The target is dihydrofolate reductase.

Target sequence: MAKVIAGATVSLDGYCQDANGSSAALYADFEELTGSGYMQRVADETGAVLMGRRTFDGAEDPDDYADSYEFQAPIFVVTHRPPTVEPKRNERLWITFVPDVEDAVRQAVAAAGDRGVTFVGGADLFRQLLAGGLVDELAVDVMPVLLGGGVRLFDDGTAATLEKISVEEVGVRTCLRYRVVPATT

Starting minibinder: MLKLEADFDPPQIFRKGDETILVLPGARYKDEDDDDYYYYPFEYYIYDKNGNLTEKKVVYKDDD

Every structure and outcome below is computed, so these are a model's predictions of binding and not measurements.

The first design makes I13V, F14M and P25A. On the binder's second strand, Ile13 rests against the target's Phe30, Met39 and Glu70, and Phe14 against Ala59, Asp64, Tyr65, Ser68 and Tyr69. Loop residue Pro25 makes a backbone hydrogen bond to the target's Gln17. The result scores below the starting binder, which remains the template. The replacements keep all these partners, so the contacts offer no clear explanation, though valine and methionine may fill the space less snugly.

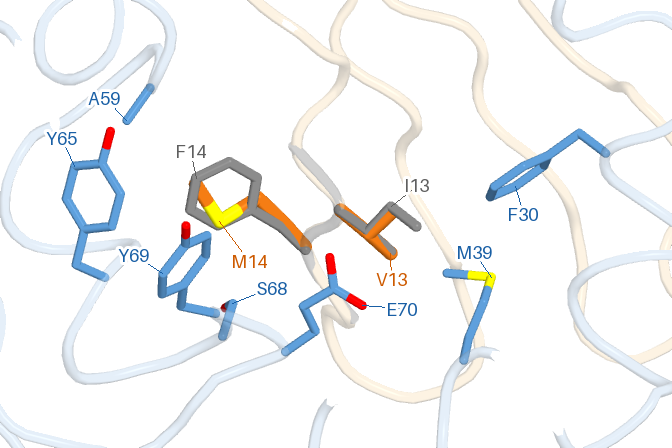
F14M and I13V near the target's Phe30, Tyr65 and Tyr69, with old side chains gray, new ones orange and target residues blue. Here and below, any dashes link polar atoms that lie close in one sampled model; the description keeps to bonds found in a majority of the models.

Next come P10R, P11E and K61L. In a binder loop, Pro10 touches the target's Val120 and Gly121, and Pro11 its Tyr27. Lys61, on the sixth strand, hydrogen-bonds to the backbone of target Asp57 and Ala59. The calculation favors this design, and it becomes the template. Arg10 forms a backbone hydrogen bond with Val120, Glu11 hydrogen-bonds to Tyr27, and Leu61 simply leans on Asp57. Proline has no backbone NH to donate, so replacing it at position 10 plausibly helps, although no substitution is tested alone.

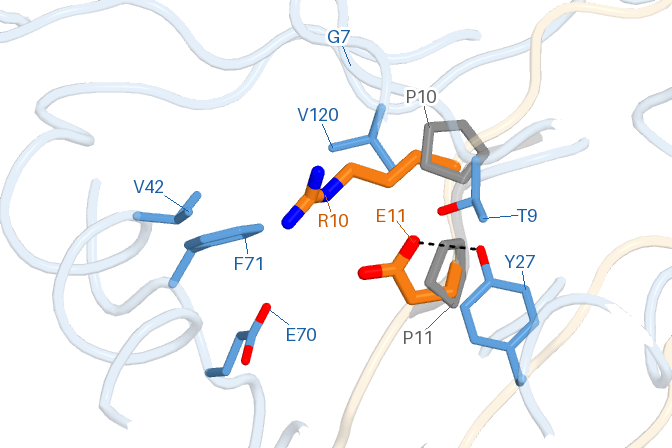
P10R and P11E with the target's Tyr27, Glu70 and Val120.

F8Y, F14Y and R28L follow. The binder's Phe8 sits in a largely hydrophobic pocket that includes the target's Phe119, Phe126, Leu153 and Phe154. Phe14 lies by target Tyr65 and Tyr69, and Arg28, on the fourth strand, forms a salt bridge with target Asp124. This design is expected to be a weaker binder. Tyr8 hydrogen-bonds to the target's Gly7 backbone but leaves Phe154, Tyr14 keeps its neighbors, and Leu28 trades the salt bridge for contact with target Arg54. A hydroxyl in a greasy pocket or the lost charge pair could be responsible.

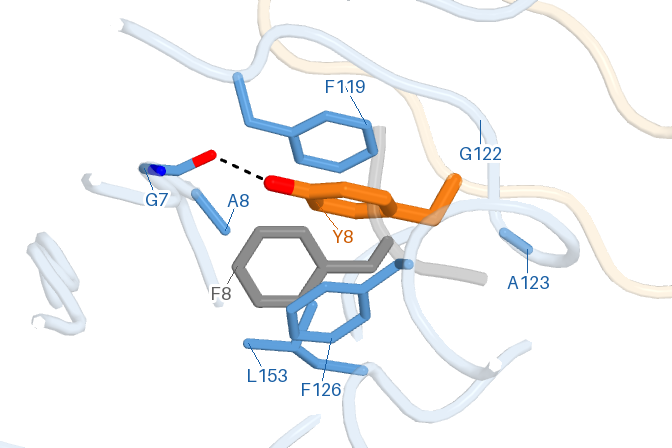
F8Y among the target's Gly7, Phe119, Phe126 and Leu153.

A6P and E11P put prolines into the same binder loop. Ala6 touches the target's Arg152, Phe154 and Asp155, with a backbone hydrogen bond to Arg127, while Glu11 bonds to target Tyr27. The design scores level with the template, which stays. Both prolines keep the packing and give up the hydrogen bonds, and the binder's Arg10 finds a salt bridge with target Glu70. Those bonds seem dispensable, or else their loss is offset.

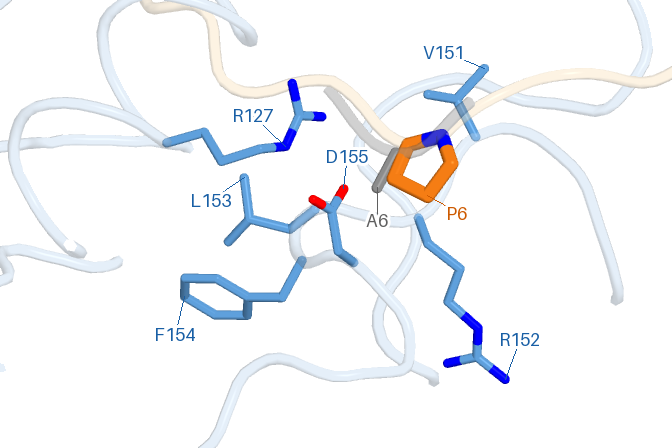
A6P beside the target's Arg127, Arg152, Phe154 and Asp155.

Another design combines Q12E, F14A and L22F. The binder's Gln12 hydrogen-bonds to the target's Tyr65, Tyr69 and Thr55 backbone, next to the patch Phe14 covers. Leu22, on the third strand, contacts target Tyr27 and Phe30. The design scores far below the template, and the model cannot place it with confidence, so there are no new contacts to read. Burying a charge, removing a ring and adding bulk could each contribute.

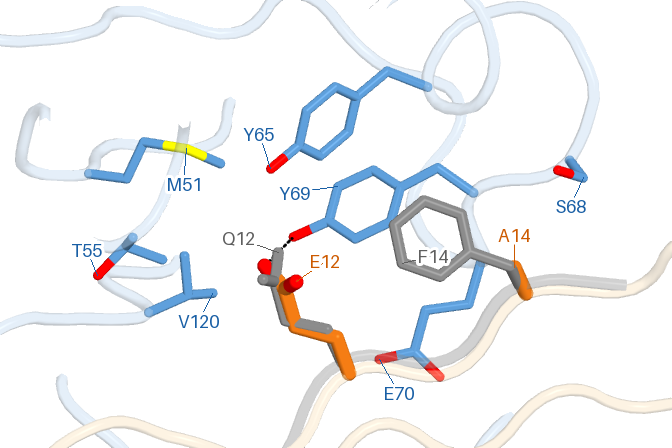
Q12E and F14A with the target's Thr55, Tyr65 and Tyr69.

D7W is then paired with F8Y. The binder's Asp7 touches target Ala123 and shares a backbone hydrogen bond with Arg152, while Phe8 fills the hydrophobic pocket. The pair is disfavored by the calculation. Trp7 now lies against the target's Arg54 and bonds through its backbone to Gln17. Tyr8 touches Ala123, Phe126 and Leu153 but no longer reaches Phe119 or Phe154, which again suggests that tyrosine suits this pocket less well.

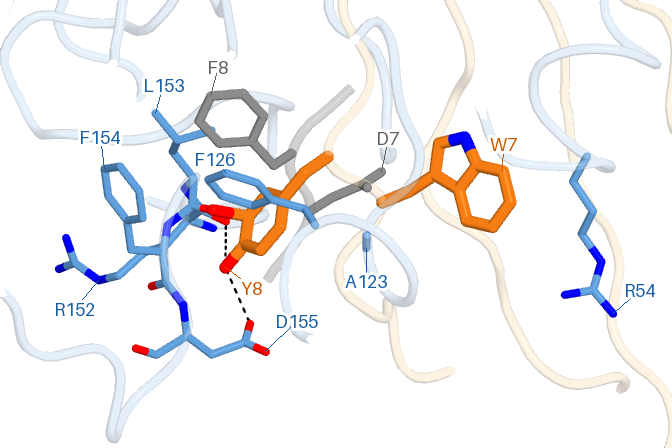
F8Y and D7W near the target's Arg54, Ala123, Phe126 and Leu153.

The next substitutions are L4Y, A6I and E11D. Leu4, on the binder's first strand, grazes target Val151, Ala6 lies against the target's Arg152, Phe154 and Asp155, and Glu11 bonds to its Tyr27. Predicted binding is weaker. Tyr4 makes fuller contact with Val151, but Ile6 only brushes the target. Asp11 keeps the Tyr27 bond while sitting close to the target's negatively charged Glu70. Repulsion or a poorly seated loop may outweigh the added packing.

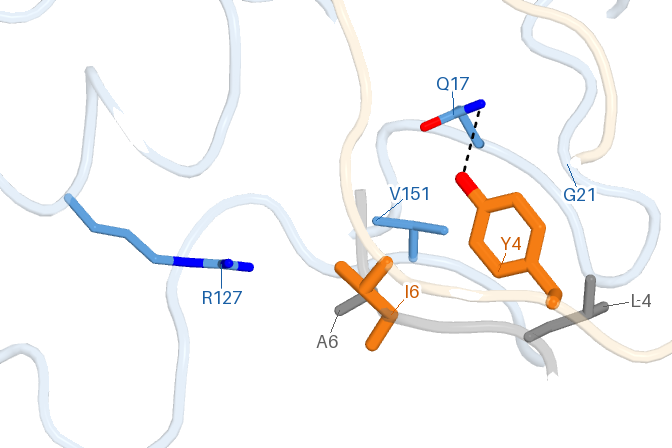
A6I and L4Y near the target's Arg127 and Val151, with the old binder overlaid on the new pose.

D9A, F14L, L24M and N50M arrive together. The binder's Asp9 hydrogen-bonds to target Thr55, and Phe14 covers the Tyr65 patch. In other loops, Leu24 touches the target's Ser23 and Tyr27, and Asn50 skims its Glu31. This design also scores below the template. Ala9 loses the bond, Met24 keeps its partners, and Met50 has no lasting contact. Leu14 no longer reaches Ala59 or Tyr65, so a smaller, nonaromatic side chain may cover too little of this surface.

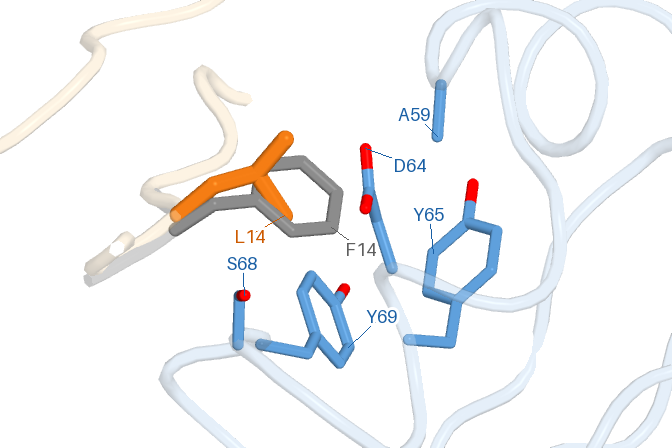
F14L beside the target's Ala59, Asp64, Tyr65, Ser68 and Tyr69.

Q12E returns, now with R15Y. The binder's Gln12 bonds to the target's Thr55 backbone and both nearby tyrosines, and Arg15 pairs its backbone with target Ser68. A weaker binder is expected. Tyr15 preserves that pairing and adds contact with target Glu70. Glu12 holds Tyr65 and Tyr69 but loses Thr55, probably because a carboxylate cannot donate a hydrogen bond as glutamine's amide can.

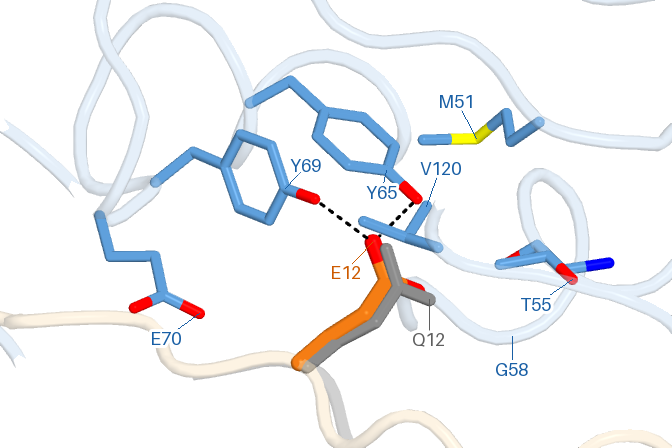
Q12E among the target's Thr55, Tyr65, Tyr69 and Glu70.

With E5W and E11T, two binder loop glutamates change. Glu5 hardly reaches target Val151, while Glu11 packs and bonds with target Tyr27. The calculation strongly disfavors this design. Trp5 finds no stable partner, and Thr11 touches Tyr27 without a hydrogen bond. Since proline lost that bond with no overall cost, the contacts do not explain so large a drop.

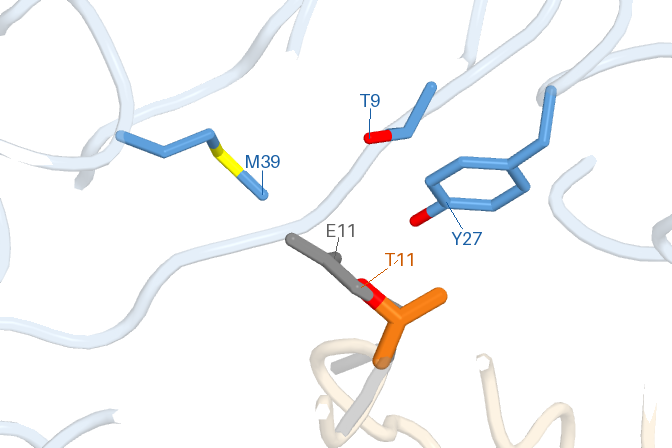
E11T with the target's Thr9, Tyr27 and Met39.

L22R and L61H replace two binder leucines, the first lying against the target's Tyr27 and Phe30 and the second against its Asp57. The design falls below the template in the calculation. Arg22 keeps both aromatic neighbors and bonds to the Tyr27 backbone, while His61 makes only slight contact with Asp57. Placing a charge on a hydrophobic surface may cost more than the new bond returns.

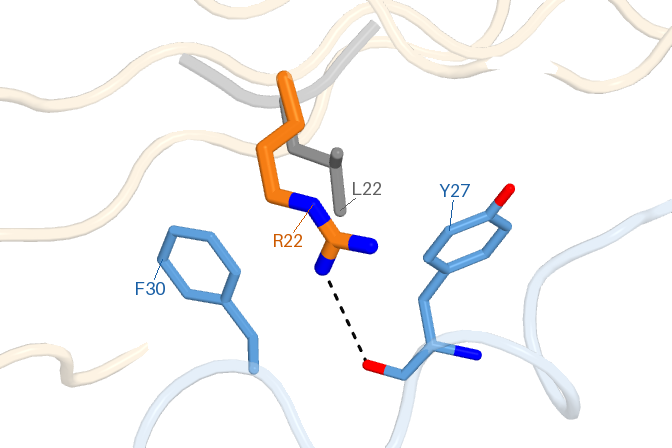
L22R against the target's Tyr27 and Phe30.

The following design carries M1G, D9G, P41K and V59K. Of these binder residues, Asp9 bonds to target Thr55, Val59 grazes target Glu60, and Met1 and Pro41 have no regular partner. It is expected to be a stronger binder and becomes the template. Lys41, on the fifth strand, hydrogen-bonds to the backbone of the target's Asn20 and Gly21. Gly9 gives up Thr55 and lightly touches Val120 and Gly121, while positions 1 and 59 change little. The lysine's bonds or a more flexible loop may account for the gain. Binder residues 6 and 7 lose hold of target Arg152, as in many disfavored designs, so that contact appears optional.

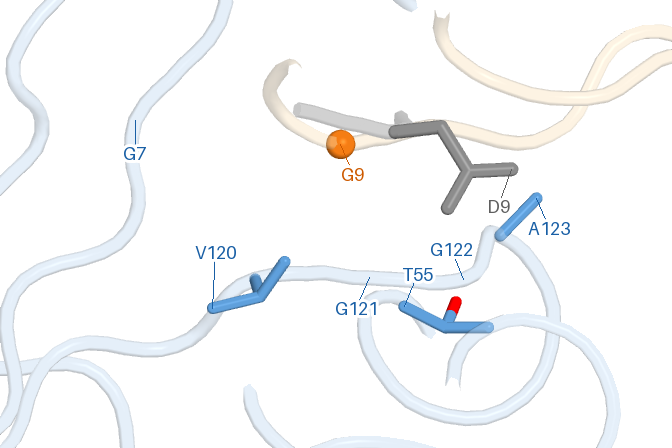
D9G near the target's Thr55, Val120 and Gly121.

Then come L24Y, P25L and E43A. The binder's Leu24 touches the target's Ser23, Ala24 and Tyr27, and Pro25 touches Tyr27 and bonds through its backbone to Gln17. Glu43, on the fifth strand, hydrogen-bonds to target Ser22 and the Ser23 backbone. The combination is disfavored. Tyr24 loses Ala24, Leu25 exchanges its partners for target Arg54, and Ala43 makes no stable contact. The likely cost is a looser grip on the target's Gln17 to Tyr27 stretch.

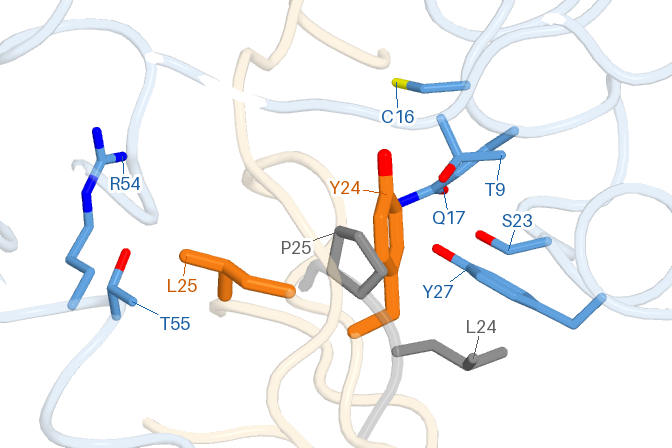
L24Y and P25L with the target's Gln17, Ser23, Tyr27 and Arg54.

A6P, G9A, R10P and E11P all fall in one binder loop. Ala6 now touches target Val151, Gly9 skims Gly121, Arg10 pairs with the Val120 backbone, and Glu11 bonds to Tyr27. The design scores below the template. Pro6 makes little contact and Ala9 rests on Gly121, while Pro10 and Pro11 keep their packing without hydrogen bonds. Prolines at 6 and 11 were tolerated earlier, so the lost Val120 bond or the loss of glycine's flexibility is the likelier cause.

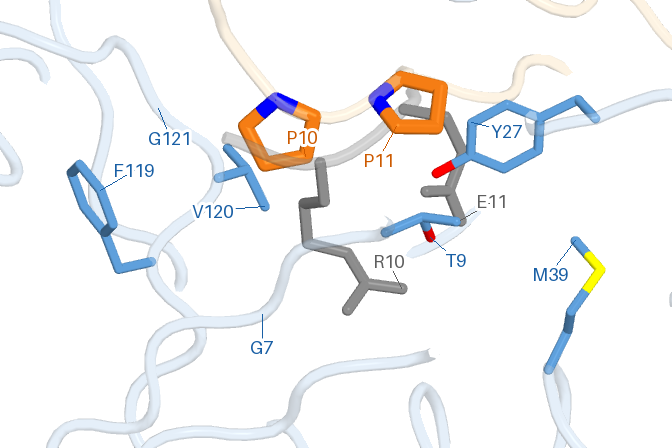
R10P and E11P near the target's Tyr27, Val120 and Gly121.

R10Y and L22F introduce rings where the binder's Arg10 meets target Val120 and Leu22 meets target Tyr27 and Phe30. This design is predicted to bind more weakly. Tyr10 keeps the backbone bond and adds the target's Gly7 and Thr118. Phe22 shifts from Tyr27 toward Met39, and the binder's Ile13 loses Phe30. The larger side chain at 22 may be crowding a cluster that leucine fits.

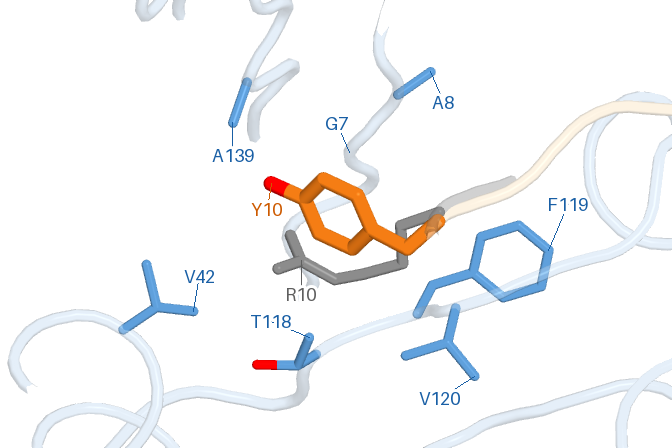
R10Y among the target's Gly7, Thr118 and Val120.

In G26S and Y39L, the binder's loop residue Gly26 has a backbone hydrogen bond to target Gln17, while Tyr39, on the fifth strand, has no consistent target contact. The design scores above the template and replaces it. Ser26 keeps the same bond and Leu39 likewise stays clear of the target. The binder's Asp62 gains a backbone hydrogen bond to target Arg54, but the contacts at the substituted sites do not explain the improvement.

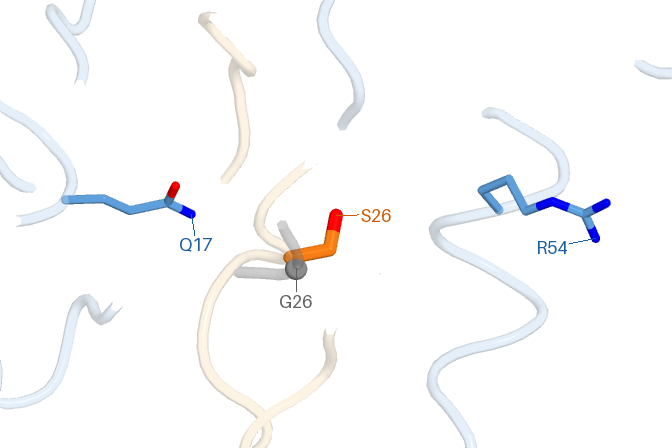
G26S with the target's Gln17 and Arg54.

A6P, D7W and E19K are tried on this template. The binder's Ala6 brushes several target residues, including Asp155, Asp7 bonds to the target's Ala123 backbone, and Glu19, on the third strand, has no steady partner. Predicted binding is essentially unchanged, and the template stays. Pro6 settles against Asp155, Trp7 swaps the hydrogen bond for packing on Gly122 and Ala123, and Lys19 remains unengaged. Tryptophan's tolerance here points toward F8Y as the earlier problem, although the template differs.

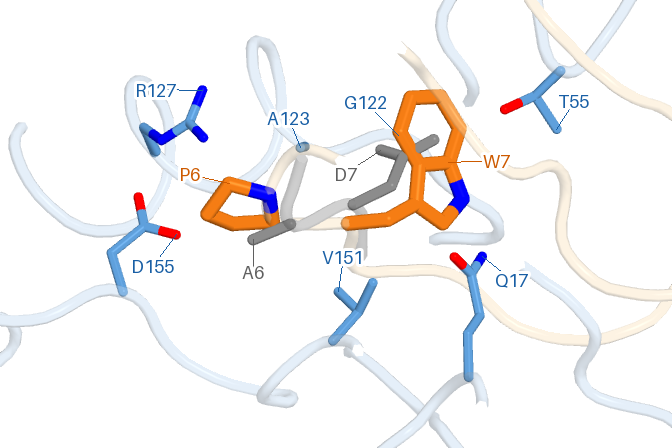
D7W and A6P near the target's Gly122, Ala123 and Asp155.

The best design overall carries M1G, D9G, P10R, P11E, G26S, Y39L, P41K, V59K and K61L. It is expected to be a far stronger binder than the start, and its interface is modelled with confidence.

Final minibinder: GLKLEADFGREQIFRKGDETILVLPSARYKDEDDDDYYLYKFEYYIYDKNGNLTEKKVKYLDDD

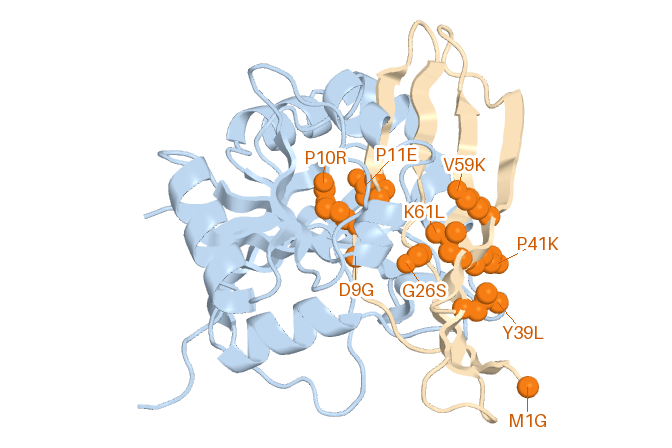
The final complex, with the target pale blue, the binder pale orange and side chains that differ from the start as orange spheres.

For this target, the predictions favor phenylalanine at binder position 8, in the pocket formed by the target's Phe119, Phe126, Leu153 and Phe154. They favor a second strand that pairs its backbone with target Ser68 and Glu70, offering a neutral amide at 12, isoleucine at 13 and phenylalanine at 14. Leucines at binder positions 22 and 24 suit the surface around target Tyr27 and Phe30. Around this core, the favored designs have glycine at 9, a backbone donor at 10 for target Val120, and Lys41 and Glu43 bonding to the target's Asn20 to Ser23 stretch. Binder positions 6 and 7 look more forgiving.

The calculation leans against tyrosine at 8, an acid at 12, every replacement tried at 14, and charge or extra bulk at 22. Because substitutions always come in groups, each of these preferences is an inference about predicted binding.